Interviewer: The target is a response regulatory domain-containing protein from Bradyrhizobium: MSVSTTPPRLSSPLTGRRILVVEDEYFLADDIGKALRALGAEIAGPVGHIEDAVEMLHDGGVLDAAVLDVNIRAKPIFPVARELRARQVPFVFTTGYDRISIEPEFQDVPIWEKPIDIVAMVQNLASLVDGQPSSPQPSSPERAAPAG

The starting design is a nanobody: QVQLQESGGGLVAAGGSLRLSCAASGNPISSYNVGWYRQAPGKERELVASITRSGSTAYADSVKGRFTISRDNAKNTVYLAMASLKPEDTAVYYCAASRIIYYSGNGWILGSADYWGQGTQVTVSS

Folding the sequences together gives this model.
């Protein structure tokens, strides 16, 4: 066996996880959703407007992670990101070619520039979910540092 | 699986110029954001310049106006052109590649770089 094609622990690392996708580019949102579902996730959305994203935050469903386009129809995503941060929900940003400033409080958040390697992005998101100190199920050793 | 190899370092007099190259093999460099880092003896490694996949650049204040990062995806190479070199620029220079970037408030920086070169020494004599 010269190459392992099997992930170290899981073939569906987002099983039981509900992931919010905020992206206004229709085909990209669809492709992200498909990649997340391939890892076992349930999708909240996808939504293409910040107002719909806010509604998703307030509908009472649990969110385990999010993918946030920083430039949704030229409106800042940062109120949504701030709410997720307050709930300790991990997230990543996607960004287009446009140069926008990221608020200083989000300097620790991974950013994926379009065009996105979607497989790599969703695997990175899965790692963020797995590394959370909140109660993952029993087979995970809890050795993660507190920072995020 | 990109492998990175730096070249172009050496000894240069203050005020001189060098051009570092970061040649990639395995995967195309076009799939990665690339940064140049440097580490002087006894100092922490610092990001000097970065270039995103789309070509957006950022520079540390200490090199702004003197260094230029560029990419040539057809040659699978990223460059750091260094001009007006100072003794303070003496360091081992590394290129690094990542699919993730972060915004530091002053520019784009690489996240945990997936791949690093072995480094090339730049020595600027006074």
């Amino acid at each position: 066996m010269s190459v392992s094609t099997t992930p170290p622990r899981l073939s569906s690392p987002l099983t039981g996880r509900r992931i919010l996708v905020v992206e206004d580019e229709y085909f990209l949102a669809d492709d992200i959703g498909k990649a997340l579902r391939a890892l076992g996730a349930e999708i909240a959305g996808p939504v293409g407007h910040i107002e719909d994203a806010v509604e998703m935050l307030h509908d009472g469903g649990v969110l385990d992670a999010a993918v946030l386009d920083v430039n949704i129809r030229a409106k800042p995503i940062f109120p949504v990101a701030r709410e997720l941060r307050a709930r300790q929900v991990p997230f990543v940003f996607t960004t287009g070619y446009d140069r926008i400033s990221i608020e200083p409080e989000f300097q620790d958040v991974p950013i994926w520039e379009k065009p996105i390697d979607i497989v790599a992005m969703v695997q990175n998101l899965a790692s963020l979910v797995d590394g959370q100190p909140s109660s993952p199920q029993p087979s995970s050793p809890e050795r993660a540092a507190p920072a995020g | 699986q990109v492998q990175l190899q730096e070249s172009g370092g050496g000894l240069v007099a203050a005020g001189g110029s060098l051009r570092l190259s970061c040649a990639a093999s395995g995967n195309p460099i076009s799939s990665y954001n690339v940064g140049w880092y440097r580490q002087a003896p006894g100092k922490e490694r610092e990001l000097v310049a970065s270039i995103t996949r789309s070509g957006s650049t950022a520079y540390a204040d200490s090199v702004k106006g003197r260094f230029t990062i560029s990419r040539d995806n057809a040659k699978n190479t990223v460059y750091l052109a260094m001009a007006s070199l100072k003794p303070e620029d003496t360091a081992v220079y590394y290129c690094a590649a990542s699919r993730i970037i972060y915004y530091s408030g002053n520019g784009w920086i690489l996240g945990s770089a997936d791949y690093w070169g072995q480094g090339t020494q730049v020595t600027v004599s006074s």

How does it sit?

Designer: All structures and outcomes here are computed, with no experiment behind them. Numbering runs sequentially along each chain, without an antibody scheme. The binder's CDR3 lies along a target strand: I101 pairs backbones with target I111, and I100 rests on target P110 and W112. Binder R99 forms a salt bridge with target D117, while CDR2 residues T52, R53 and S54 hydrogen-bond to target E113.

Interviewer: How would R53L, S104Y and W108F change engagement?

Designer: They are predicted to weaken it, leaving no reliable pose. Binder R53 hydrogen-bonds to the backbone of target E113 and P115, which leucine's side chain cannot do, and phenylalanine offers target I111 a smaller ring. The edits' effects cannot be separated.

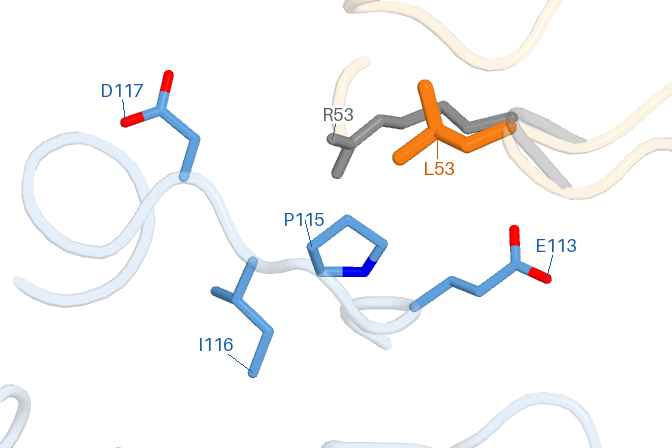
R53L on the parent's pose near target E113 and P115, with the old side chain gray, the new orange and target residues blue. Each close-up shows one of several predicted models, with close polar atoms joined by dashes; a bond that most other predictions lack is treated as absent in the text.

Interviewer: Are R53K, Y102F and S104R deleterious?

Designer: No, they are predicted to be advantageous, and this mutant becomes the parent. In a shifted pose, K53 keeps arginine's hydrogen bonds and also packs against target E113. F102 still covers target D108, V109 and P110. R104 hydrogen-bonds to target Q107, which serine only grazes. Any of the three could contribute.

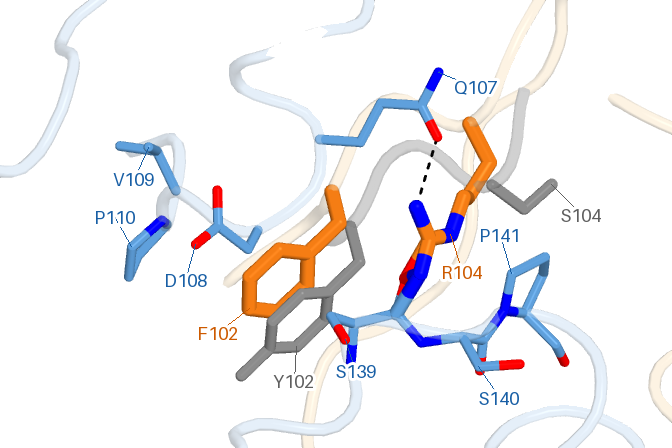
Y102F and S104R near target Q107 to P110, with the old binder laid onto the new pose.

Interviewer: What's the verdict on K53S, S54L and Y103P?

Designer: Unfavorable: much weaker predicted binding, and no trustworthy pose. The edits remove two side chains that engage target E113 and the ring touching target I102. Proline may also distort CDR3.

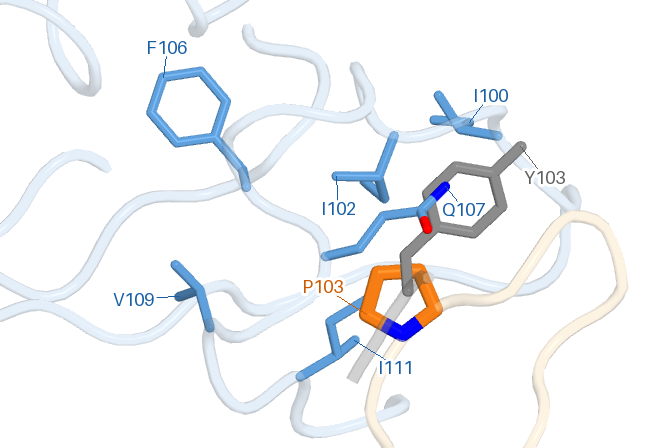
Y103P near target I100, I102 and I111.

Interviewer: Would W108E compromise the hold?

Designer: Yes, severely, in the prediction; no dependable pose emerges. Binder W108 lies against target I111, and a charged carboxylate is probably a poor partner for that hydrophobic side chain.

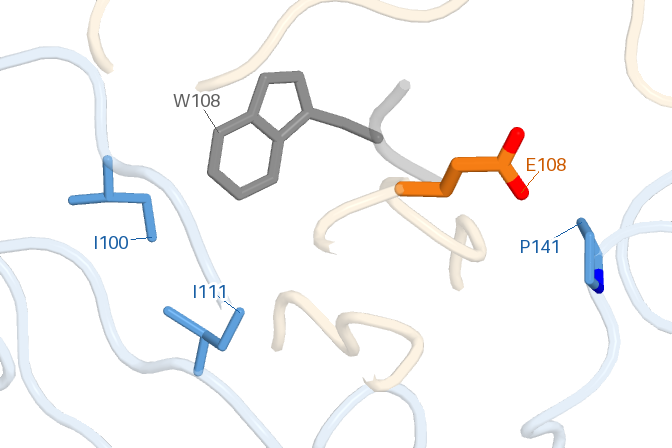
W108E on the parent's pose, near target I100 and I111.

Interviewer: Does R104Y favor or disfavor binding?

Designer: It disfavors predicted binding. The pose shifts, and tyrosine still touches target Q107 but lacks arginine's hydrogen bond. Bulk alone seems insufficient here.

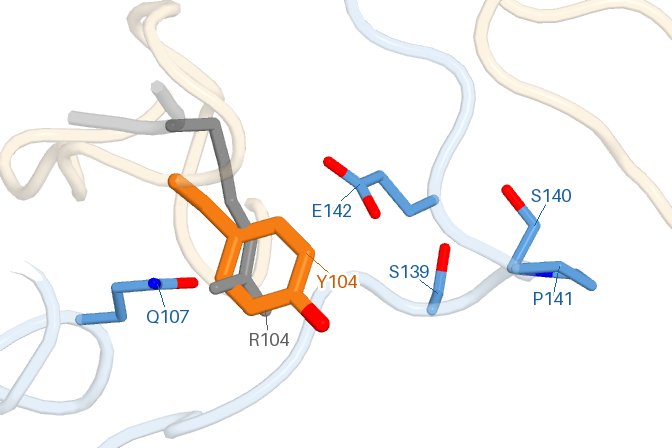
R104Y near target Q107 and P141.

Interviewer: Do Y103M and I109W make the binder stickier?

Designer: Yes, it is predicted to be stickier, and this is the new parent. As the pose shifts, M103 touches target S101 as well as I102. Binder I109 only brushes target P138, and W109 has no stable contact, so its role is unclear.

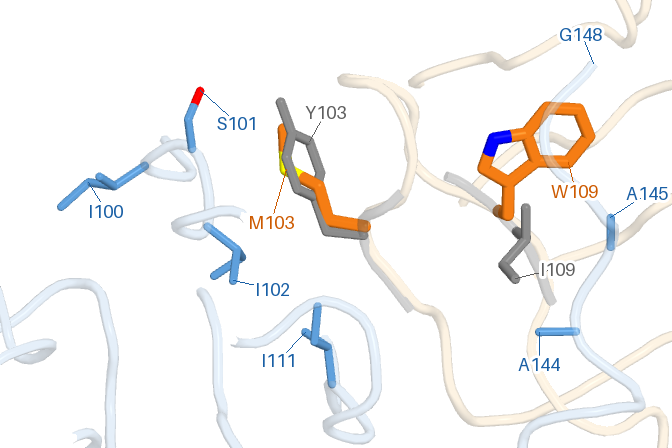
Y103M and I109W, with target S101, I102 and I111.

Interviewer: How would S56G, I101N and L110P affect engagement?

Designer: They are expected to weaken it greatly, with no credible pose. Glycine loses S56's hydrogen bond to target R99, and asparagine puts a polar group where I101 packs against target I111. Binder L110 has no lasting contact, though proline could reshape its loop.

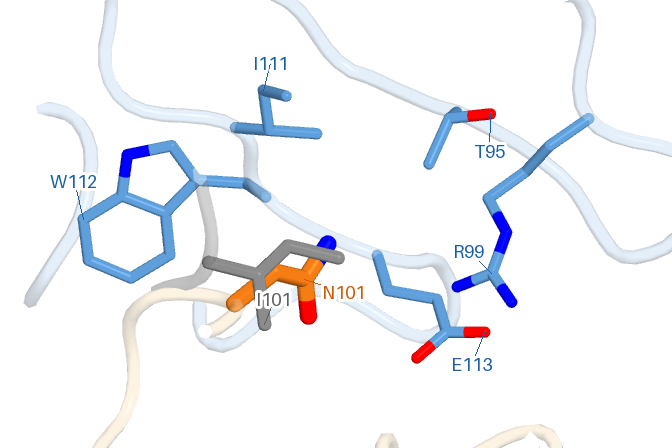
I101N on the parent's pose, near target I111 and W112.

Interviewer: Are K53D and S112D deleterious?

Designer: Yes, strongly so in the model, which finds no reliable pose. Aspartate probably cannot reach the target backbone as K53 does, and it brings negative charge beside target E113. Binder S112 has no regular contact, but its edit may matter too.

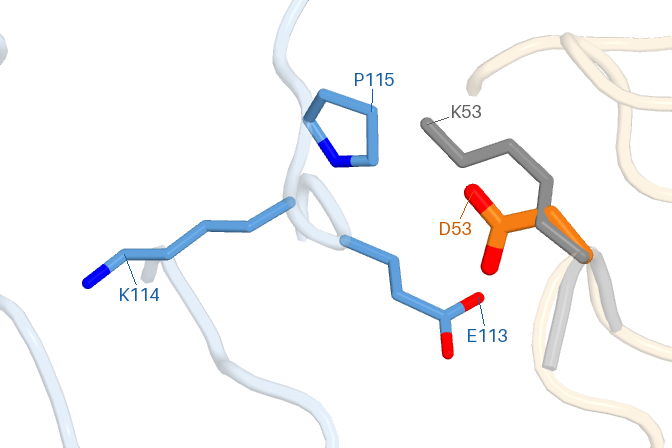
K53D on the parent's pose, near target E113 and P115.

Interviewer: And the verdict on S54G, R99S and R104I?

Designer: Unfavorable: far weaker predicted binding, without a convincing pose. Binder S54 loses the hydroxyl that can bond to target R99 and E113. Shortening binder R99 removes its salt bridge to target D117 and its packing on W112. R104 makes only glancing contacts in this parent.

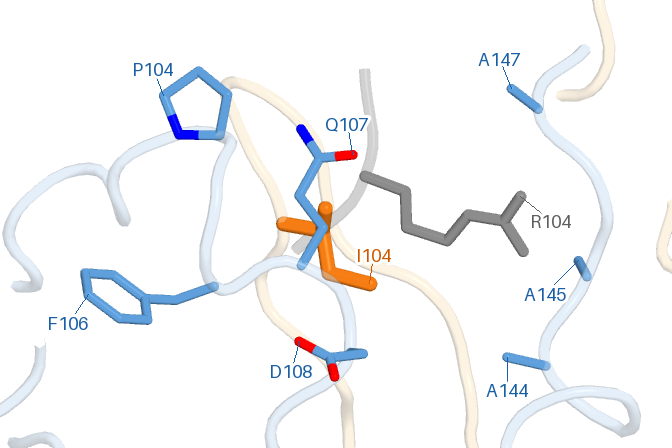
R104I on the parent's pose, near target Q107 and A147.

Interviewer: Would R104S alone compromise the hold?

Designer: Yes, a large loss is predicted. The pose shifts, and serine actually hydrogen-bonds to target Q107, which arginine only skims here. The contacts don't explain this result.

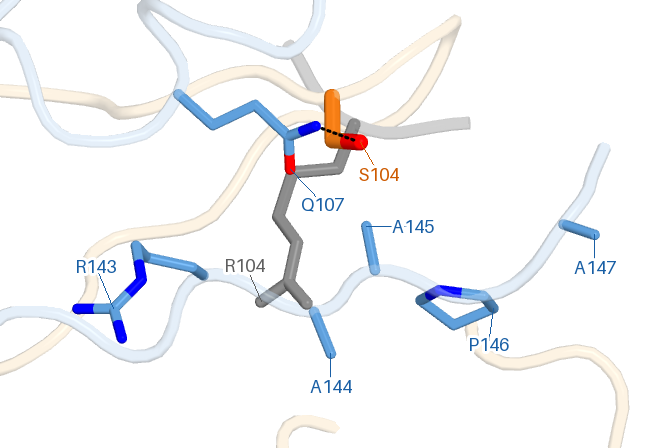
R104S near target Q107 and A147.

Interviewer: Does M103Y favor or disfavor binding?

Designer: It strongly favors predicted binding, and the mutant becomes the parent. In a shifted pose, tyrosine keeps the packing on target S101 and I102 and adds a hydrogen bond to S101, which may explain the gain. With Y103 restored, only I109W separates this mutant from the earlier tyrosine-bearing parent, so W109 appears to help, perhaps by shaping CDR3.

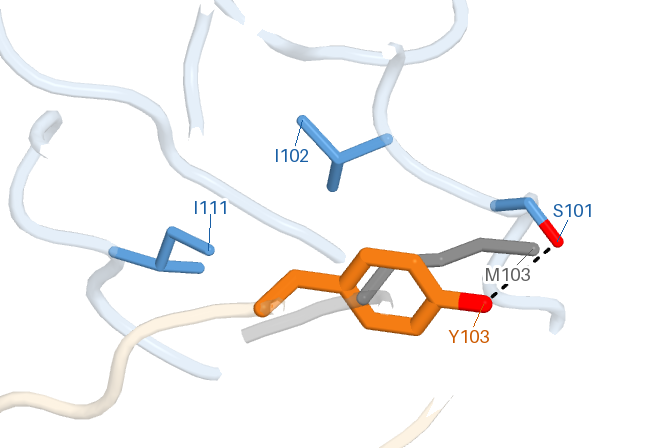
M103Y near target S101, I102 and I111.

Interviewer: Do T52I and S112N make it stickier?

Designer: No, less sticky by prediction. I52 packs against target E113 but gives up threonine's hydrogen bond to target R99, and N112 loses touch with target Q137. Binder S54 also loses a hydrogen bond to target E113. New contacts with that glutamate from binder N33 and I101 apparently don't compensate.

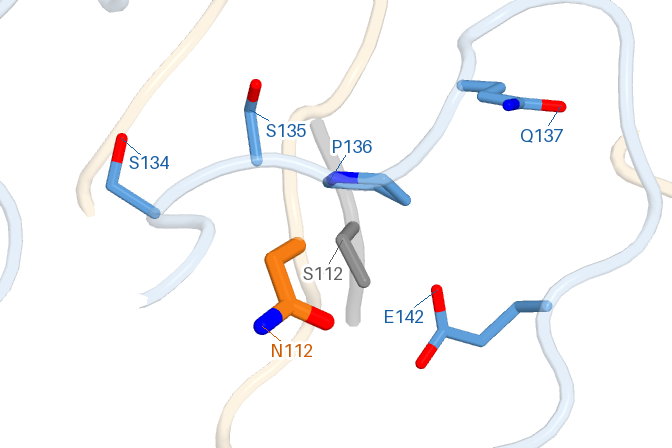
S112N near target P136 and Q137.

Interviewer: What would F102R, Y103A and R104S do to engagement?

Designer: They are predicted to weaken it sharply. The binder adopts a different pose, with A103 now pairing backbones with target I111, the role I101 has in the parent. R102 and S104 hardly reach the target. Losing both aromatic rings and the arginine at target Q107 may let the loop slip.

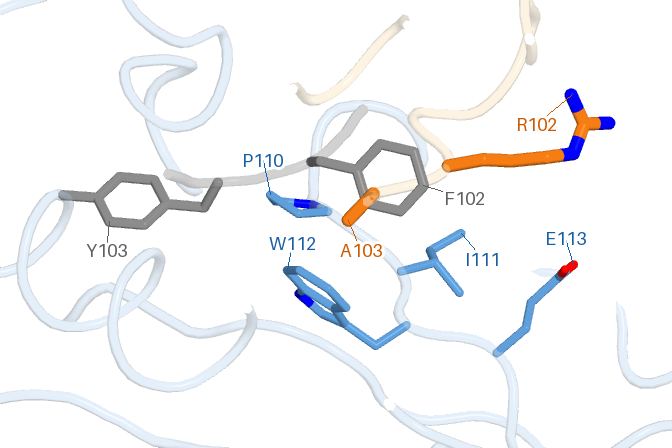
F102R and Y103A near target P110 to E113, with the old binder laid onto the new pose.

Interviewer: Is S54N deleterious?

Designer: Yes, it is predicted to be. Asparagine packs against target Y97 and E113 and still hydrogen-bonds to E113, but the bond to target R99 disappears. The pose shifts, and binder F102 leaves target P136. Serine's compact hydroxyl probably fits this polar spot better.

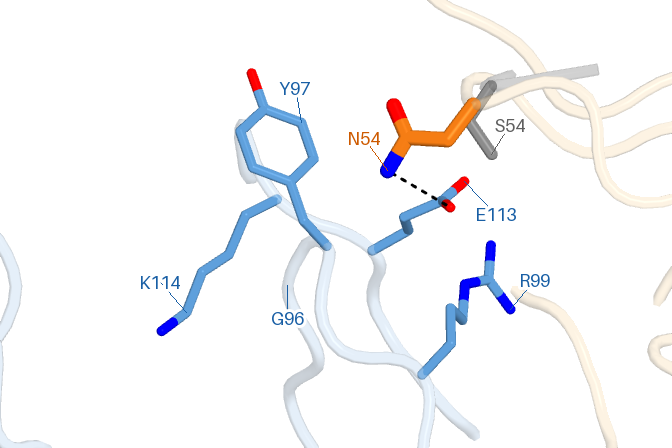
S54N near target Y97, R99 and E113.

Interviewer: What's the verdict on S54G, W108N and L110F?

Designer: Unfavorable: much weaker predicted binding, with no trustworthy pose. Glycine removes the hydroxyl at position 54, and asparagine is unlikely to replace W108's broad packing against target R99, I102 and I111. Binder L110 has no persistent contact to lose, and blame cannot be assigned to one edit.

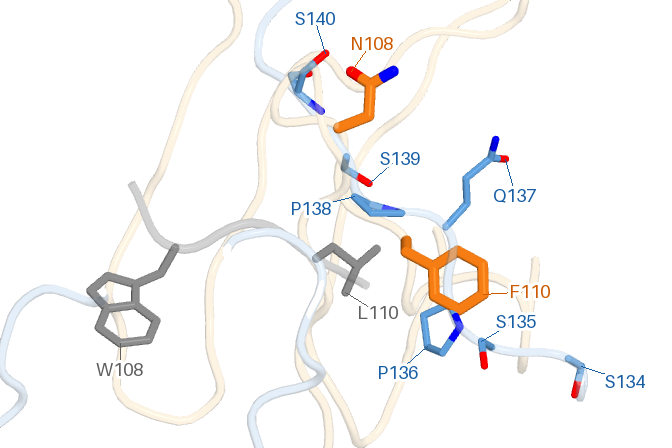
W108N and L110F on the parent's pose, with target S134 to S140.

Interviewer: Which design is best overall?

Designer: The parent produced by M103Y: QVQLQESGGGLVAAGGSLRLSCAASGNPISSYNVGWYRQAPGKERELVASITKSGSTAYADSVKGRFTISRDNAKNTVYLAMASLKPEDTAVYYCAASRIIFYRGNGWWLGSADYWGQGTQVTVSS

It carries R53K, Y102F, S104R and I109W. Its interface is confidently modelled, and its predicted binding is far better than the starting design's.

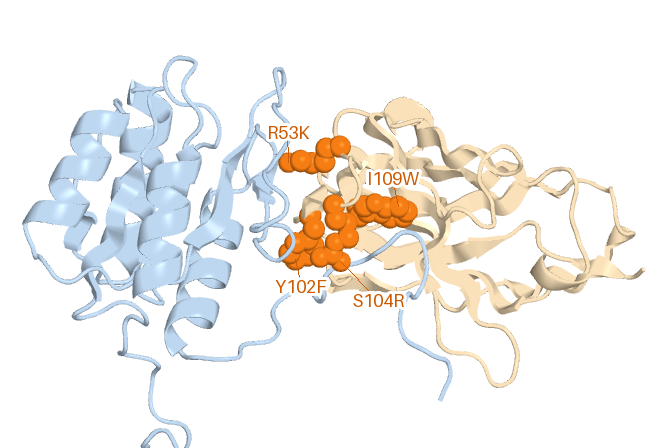
The final complex, with the target pale blue, the binder pale orange and side chains that differ from the start as orange spheres.

Interviewer: What does this target want from a binder?

Designer: The predictions favor a hydrophobic CDR3 along the target's P110 to W112 stretch, with binder I100, F102 and W108 packing and I101 pairing backbones. At its edges they favor binder R99 against target D117, tyrosine at 103 for target S101, and arginine at 104 near target Q107. Tryptophan at 109 seems to help indirectly. In CDR2, the favored pattern is a long, positive side chain at 53, with small hydroxyl residues at 52, 54 and 56 facing target R99 and E113.

The single edits argue against glutamate at 108, asparagine at 54, methionine at 103, and serine or tyrosine at 104. The combined edits suggest, less firmly, avoiding negative charge beside target E113, prolines in CDR3 and the loss of its aromatic rings.